# Nanobody mutations against a cofactor biosynthesis domain

Target, a bacterial dinitrogenase iron-molybdenum cofactor biosynthesis domain-containing protein: MKICLPTEGKNGLSEVVHNHFGSAKYFTIYDTSLKLIEIIKNDNEHHEHGSCNPVGSISKYNIDAIMTNGMGRRAVQKLNDDGIKVYLLDGNTVNEAIKNFETNKLTELTSENACGGHGCH

Starting nanobody (both chains numbered sequentially): QVQLQESGGGLVQAGGSLRLTCALSERISSIIQIGWFRQPPGKEREFVASLFDGDIYTHYTDSVKGRFTISRDNAENTLYLQMNSLKTEDTAVYYCAAYNQDIDSDDGRKLYWGQGTQVTVSS

Structure prediction before any mutation:
């Protein structure tokens, strides 16, 4: 299973997670079976919040899930339509977020519990 | 362009010890992830142990915790796996693997593997 985390840089498990998936400078992809990471640049990092295509820069990496601190209902639905689950990020670093995922502590975002585009993070 | 060469495998009795060595062609201090994997007979390759972010994070699969120790020597450009209290289920081909972190080039996001070294643990 491959999980994509938005990150501020390329420092691996120590790296700080980014709150908004589409605007992160990098993505850190974790393979849960092989316990491996892959780090990629977000070519779309300059898009404004809410206007980013959250799938565009990661589509070729066969991602099963992403983590985010918040995401609009329509963006969550588009990801779910592509077979990509969305989890609420918990942790300050990649390592913390991965550990919380592996212990089943993360909340899955769905179109029913995602942000409506107003008053959310 | 990371070249990896394992050594130190062999035949050992259960309860014995072996030390695996992996020599790298590039500076180990520049590798974000490096570790050991193994392929038991008739099974898929599985994770054993790894160092991330230099040696800030050390991970082990549950079956080897307390028995195996991963370490590195930056001056010798070498990764080690000390294997103590070996069991017959530890029999496998052991592979060293390193993830090149040059994310600015097409070749920089590749996982490099050694050729493997056989470890056989007899009862």

All structures and outcomes here come from computation, not from measurements of binding.

## The CDR loops and the target's strands

Design 1 makes H59Y+Y99F in the starting nanobody, the initial running best. His59 grazes target Leu13 and Asn95; Tyr99 rests on target Ile37 and Glu38. Claim: the variant and the running best are predicted to bind about equally. True or false?

Result: False; predicted binding improves, and both mutations carry forward. Tyr59 reaches target Leu13 and Lys99 and hydrogen-bonds to Asn95, while Phe99 keeps only Glu38. Tyrosine's longer reach may help, but neither mutation is tested alone.

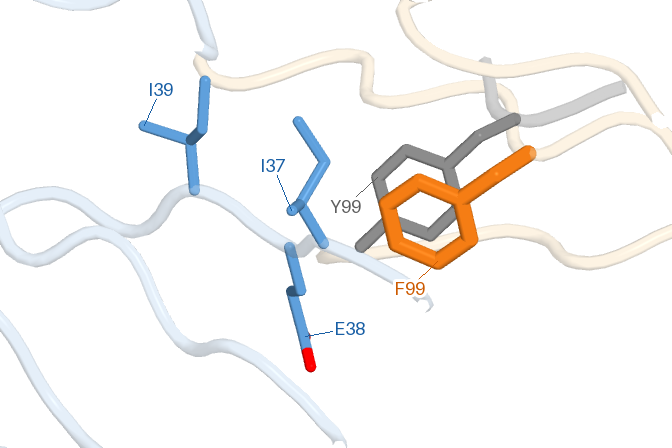
Y99F beside target Ile37, Glu38 and Ile39, with the old side chain gray, the new orange and target residues blue. These views use one predicted model apiece and draw its polar contacts as dashes; some don't hold up in repeat predictions, and the text doesn't count them.

Design 2 makes I32V+F99M+R109L. Ile32 touches target Ile37 and Ile39, Phe99 touches target Glu38, and Arg109 forms a salt bridge with that glutamate. Does the variant gain or lose predicted affinity, and why?

Result: Neither; predicted affinity is about conserved, and the running best stays. Val32 loses contact, but Met99 and Leu109 meet target Leu36, and Leu109's backbone hydrogen-bonds to target Glu38. These contacts may offset the lost salt bridge.

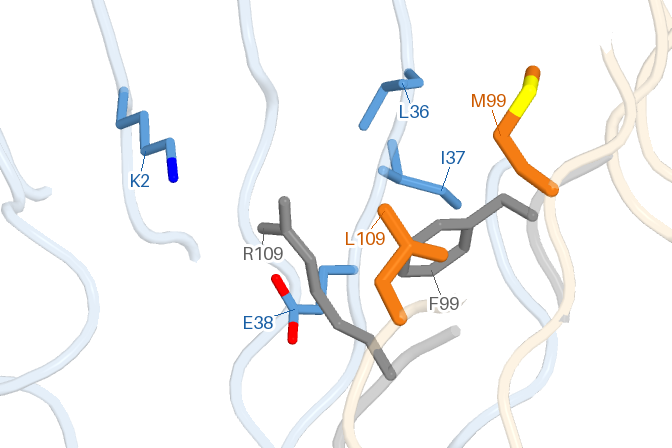
R109L+F99M near target Leu36, Ile37 and Glu38.

Design 3 makes I32F+Y59Q. Ile32 lies against target Ile37 and Ile39; Tyr59 contacts target Leu13, Asn95 and Lys99. Does this raise, lower or preserve predicted binding?

Result: It roughly preserves it, so neither mutation is kept. Phe32 covers the same isoleucines, while Gln59 only brushes target Tyr30 and Lys35. New contacts elsewhere, including binder Asp106 pairing with target Lys60, may compensate.

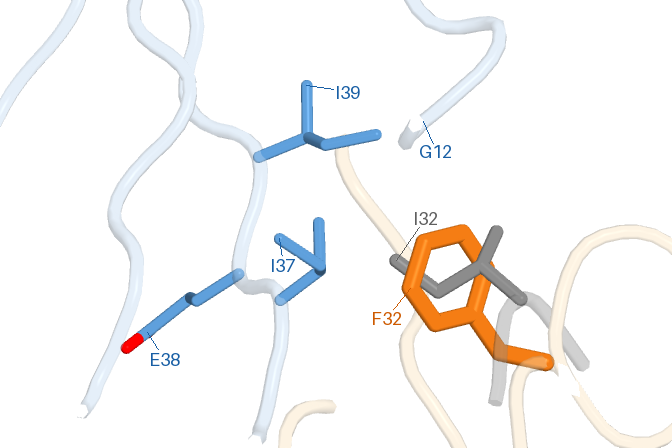
I32F near target Gly12, Ile37 and Ile39.

Design 4 makes F52Y+I103V+K110H. Phe52 sits on target Leu13 and Ile37, Ile103 meets target Lys10, Tyr26 and Lys41, and Lys110 has no lasting contact. True or false: predicted binding stays about equal?

Result: False; the variant is predicted to bind better and becomes the running best. Tyr52 keeps the ring contacts and adds a hydrogen bond to the backbone of target Lys35. Val103 trades target Lys41 for Ile39, and His110 makes no lasting contact. The added hydroxyl plausibly helps, though its share is unknown.

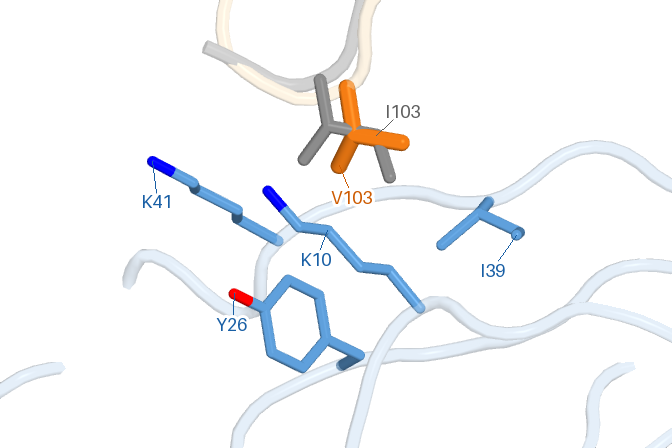
I103V among target Lys10, Tyr26, Ile39 and Lys41.

## Along the target's strand edge

Design 5 makes Q33H. Gln33, in CDR1, lies against target Ile37 and hydrogen-bonds to its backbone. Is the variant expected to gain or lose affinity?

Result: It loses much of its predicted affinity and is dropped. No reliable binding arrangement emerges. Glutamine's flexible amide probably meets the exposed backbone in a way that histidine's rigid ring cannot.

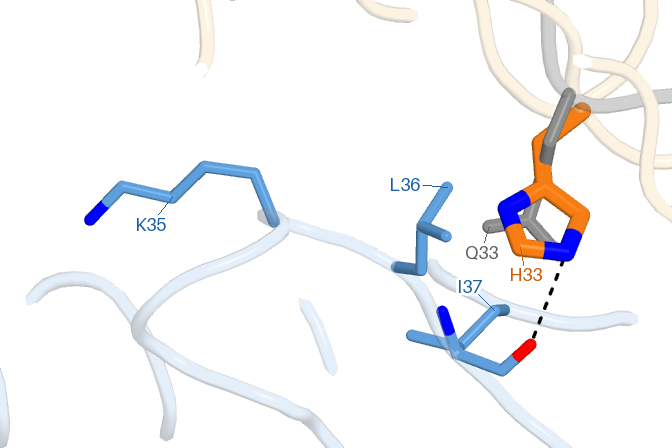
Q33H beside target Lys35, Leu36 and Ile37.

Design 6 makes Y52W+Q101H+R109N. Tyr52 hydrogen-bonds to the target backbone at Lys35, and Gln101 and Arg109 do so at Ile39. Arg109 also pairs with target Glu38. Is predicted binding raised, lowered or preserved?

Result: It is lowered sharply, and the running best stays. Trp52 spreads over target Leu13 and Lys35 through Ile37, but it and His101 lose their backbone bonds. Asn109 keeps its bond without the salt bridge. Broader packing apparently cannot replace these polar contacts.

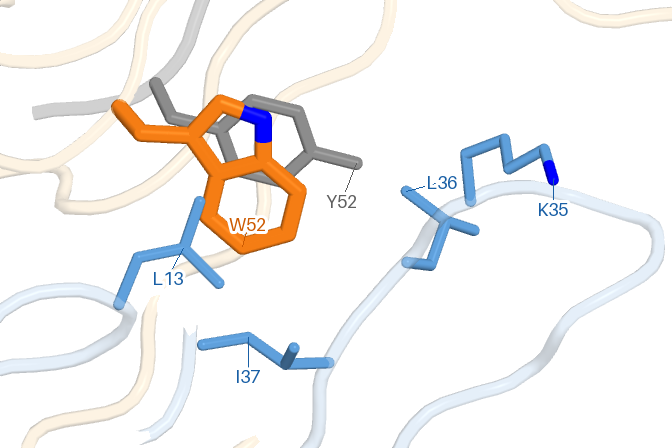
Y52W against target Leu13, Lys35, Leu36 and Ile37.

Design 7 makes R109Y, replacing the arginine that engages target Glu38 and the Ile39 backbone. Claim: the variant matches the running best in predicted binding. True or false?

Result: False; it is predicted to bind worse and is set aside. Tyr109 touches target Glu38 but forms neither polar interaction. Charge may be only part of the reason, since design 2 tolerated leucine, which made a backbone hydrogen bond.

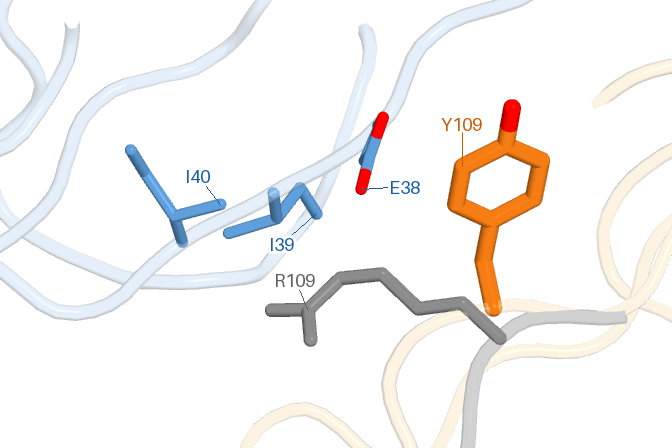
R109Y near target Glu38, Ile39 and Ile40.

## The target's Lys10 to Ser14 loop and neighboring strand

Design 8 makes D53E+V103R. Asp53 skims target Asn11, Leu13 and Ser14; Val103 nestles against target Lys10, Tyr26 and Ile39. Does predicted affinity rise or fall, and why?

Result: It falls steeply, and both mutations are discarded. Glu53 gains hydrogen bonds to target Leu13 and Ser14, but Arg103 barely reaches target Lys10. A long, positive side chain probably suits this lysine-flanked hydrophobic patch poorly.

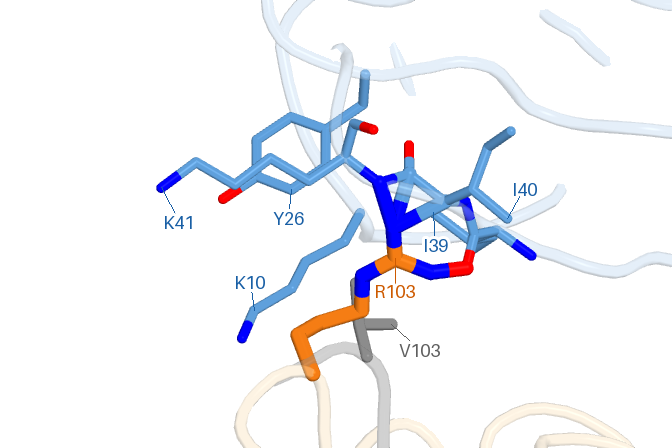
V103R near target Lys10, Tyr26, Ile39 and Lys41.

Design 9 makes Y57F+Y59H+F99Y. Tyr57 covers target Leu13, Ser14 and Asn95, hydrogen-bonding to the serine. Tyr59 currently lacks steady contact, and Phe99 covers target Leu36 and Glu38. Do these mutations raise, lower or preserve predicted binding?

Result: They roughly preserve it, leaving the running best unchanged. Phe57 retains the packing, His59 meets target Lys35, and Tyr99 hydrogen-bonds to target Glu38. The ring at 57 seems more important than its hydroxyl.

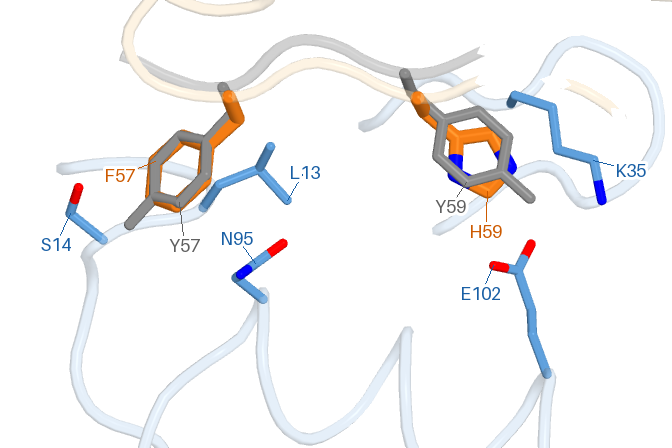
Y57F+Y59H near target Leu13, Ser14, Lys35 and Asn95.

Design 10 makes Y57V+F99L, replacing the rings over target Leu13, Ser14 and Asn95 and over target Leu36 and Glu38. True or false: predicted binding remains about equal?

Result: False; predicted binding is far worse, and neither mutation is kept. The model cannot place the nanobody confidently. Both replacements are hydrophobic, suggesting that size and shape also matter at one or both sites.

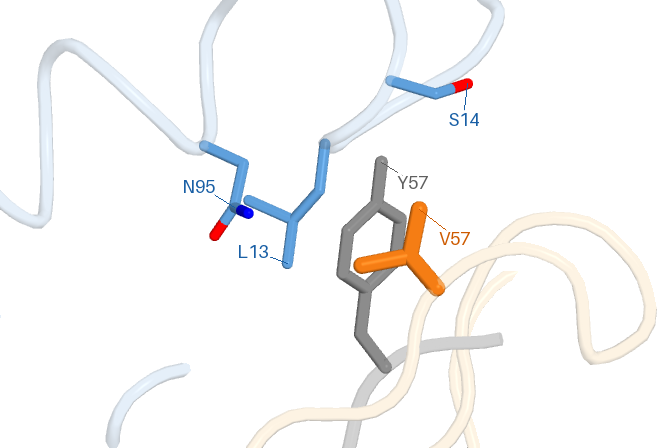
Y57V beside target Leu13, Ser14 and Asn95.

Design 11 makes Y57H+F99H+D104T. It alters the same two rings and Asp104, which forms salt bridges with target Lys10 and Lys41. Does the variant gain or lose predicted affinity?

Result: It loses heavily, with no dependable modelled complex, and is dropped. Histidine is smaller and more polar than either ring, and threonine lacks aspartate's charge. Any of these could contribute.

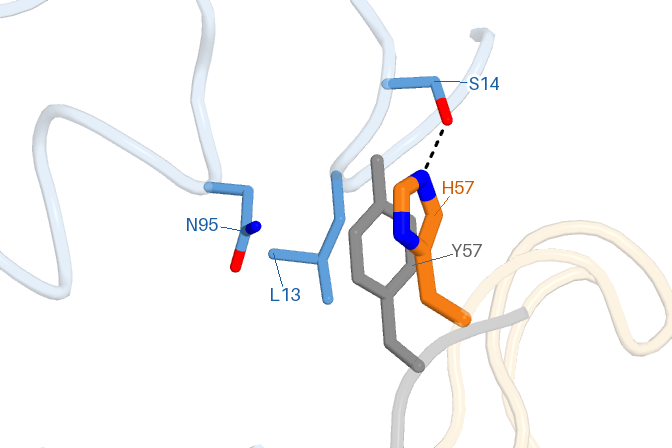
Y57H near target Leu13, Ser14 and Asn95.

Design 12 makes Y52S+Y57K. Both CDR2 tyrosines lean on target Leu13, and they hydrogen-bond to the target's Lys35 backbone and Ser14, respectively. Is predicted binding raised, lowered or preserved?

Result: It is greatly lowered, and the running best stands. No convincing complex is predicted. A short serine and a charged lysine probably leave target Leu13 without its hydrophobic cover.

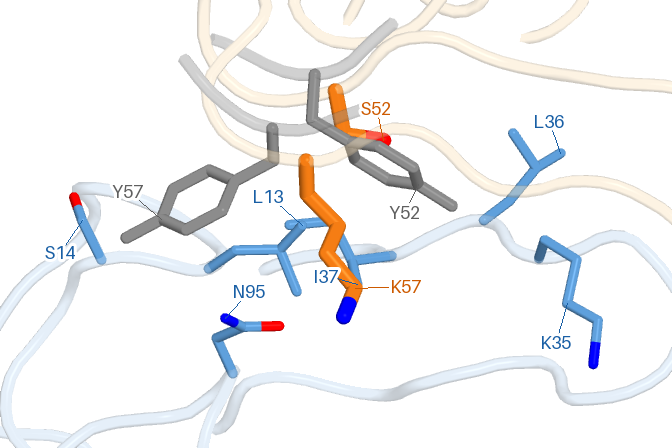
Y57K+Y52S near target Leu13, Ser14, Lys35 and Ile37.

Design 13 makes D53P+F99V. Asp53 lightly touches target Asn11, Leu13 and Ser14; Phe99 lies over target Leu36 and Glu38. Claim: predicted binding is about unchanged. True or false?

Result: False; predicted binding is much weaker, so the variant is dropped. Pro53 has no stable contact, Val99 merely grazes target Leu36, and binder Arg109 loses its salt bridge. Valine may be too short, and proline may distort CDR2.

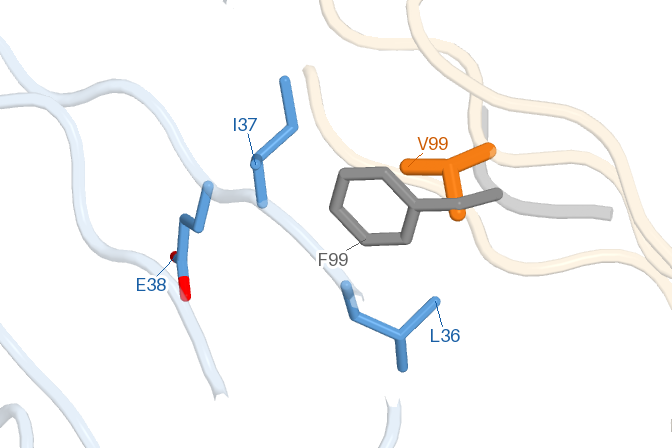
F99V beside target Leu36, Ile37 and Glu38.

Design 14 makes D53G+Y57M+F99L. Asp53 and Tyr57 face target Leu13 and Ser14, while Phe99 faces target Leu36 and Glu38. Would you expect a gain or loss of predicted affinity?

Result: A large loss, and nothing carries forward. The nanobody's placement is uncertain. Removing both rings again may cost packing, while glycine could loosen the loop.

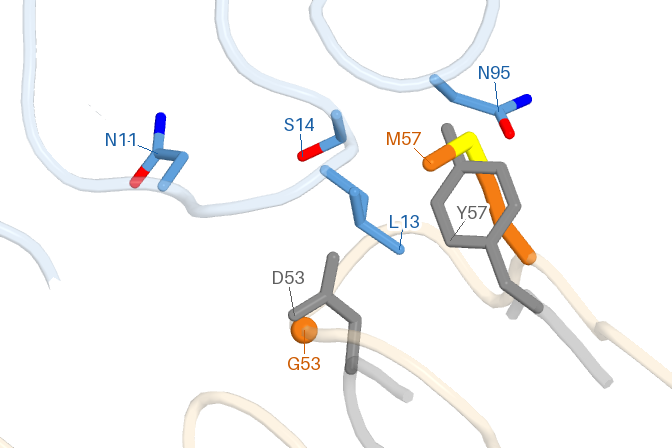
Y57M+D53G near target Asn11, Leu13, Ser14 and Asn95.

## CDR3 and CDR2 around the strand

Design 15 makes F99E+Q101E+L111Y. Phe99 and Gln101 both touch target Glu38, Gln101 hydrogen-bonds to the target's Ile39 backbone, and Leu111 brushes target Leu34. Does this raise, lower or preserve predicted binding?

Result: It lowers it greatly, yielding no trustworthy complex, and the running best stays. Two new negative charges near target Glu38 probably repel it, though Tyr111's effect cannot be separated.

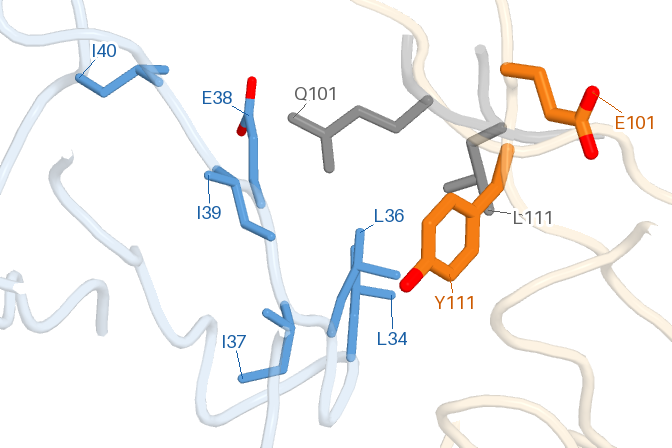
L111Y+Q101E, laid onto the earlier design's pose, near target Leu34, Leu36, Glu38 and Ile39.

Design 16 makes S50G in CDR2, where Ser50 has no lasting target contact. True or false: the variant and the running best are predicted to bind about equally?

Result: False; predicted binding improves, and S50G is kept. Gly50 makes no steady contact either, but Tyr52 now packs against target Lys35, and Asp53 against target Gly12 and Leu13. Removing the side chain may let CDR2 settle closer.

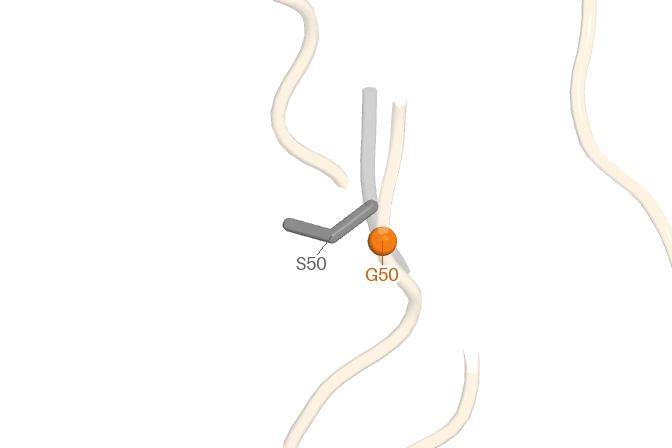
S50G, with no target residue close enough to draw.

## What the target wants

Design 16 is the overall best, carrying S50G+F52Y+H59Y+Y99F+I103V+K110H. It is predicted to bind far better than the start, with moderate confidence in its interface.

Final sequence: QVQLQESGGGLVQAGGSLRLTCALSERISSIIQIGWFRQPPGKEREFVAGLYDGDIYTYYTDSVKGRFTISRDNAENTLYLQMNSLKTEDTAVYYCAAFNQDVDSDDGRHLYWGQGTQVTVSS

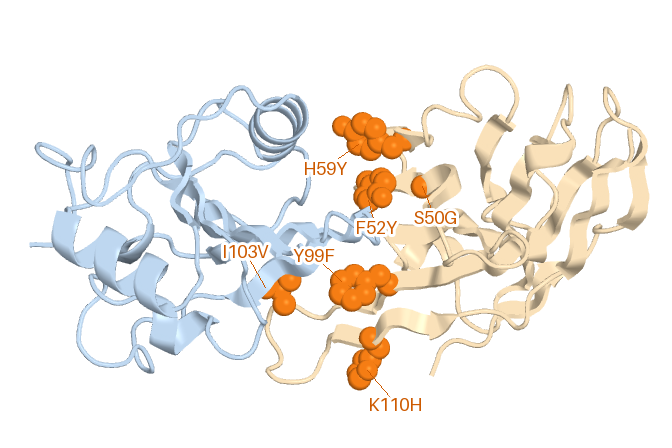
The final complex, with the target pale blue, the binder pale orange and mutated side chains as orange spheres.

The predictions favor hydrogen bonds to the target backbone from Lys35 to Ile39, supplied by binder Gln33, Tyr52, Gln101 and Arg109. Gln33 has the clearest single-mutation support.

Around target Leu13 and Ser14, they favor Tyr52, tyrosine or phenylalanine at binder position 57, and hydrogen bonds from Asp53, with glycine nearby at 50. Binder positions 32 and 59 appear more forgiving.

Binder position 99 suits phenylalanine, tyrosine or possibly methionine over target Leu36. Position 103 suits a compact hydrophobic residue against target Tyr26 and Ile39. Binder Asp104 and Arg109 complement target Lys10 and Glu38.

The predictions disfavor histidine at binder position 33 and tyrosine at 109. Combined mutations also argue, less directly, against removing the CDR2 rings, putting short branched residues at 99, or placing like charges beside target Lys10 and Glu38.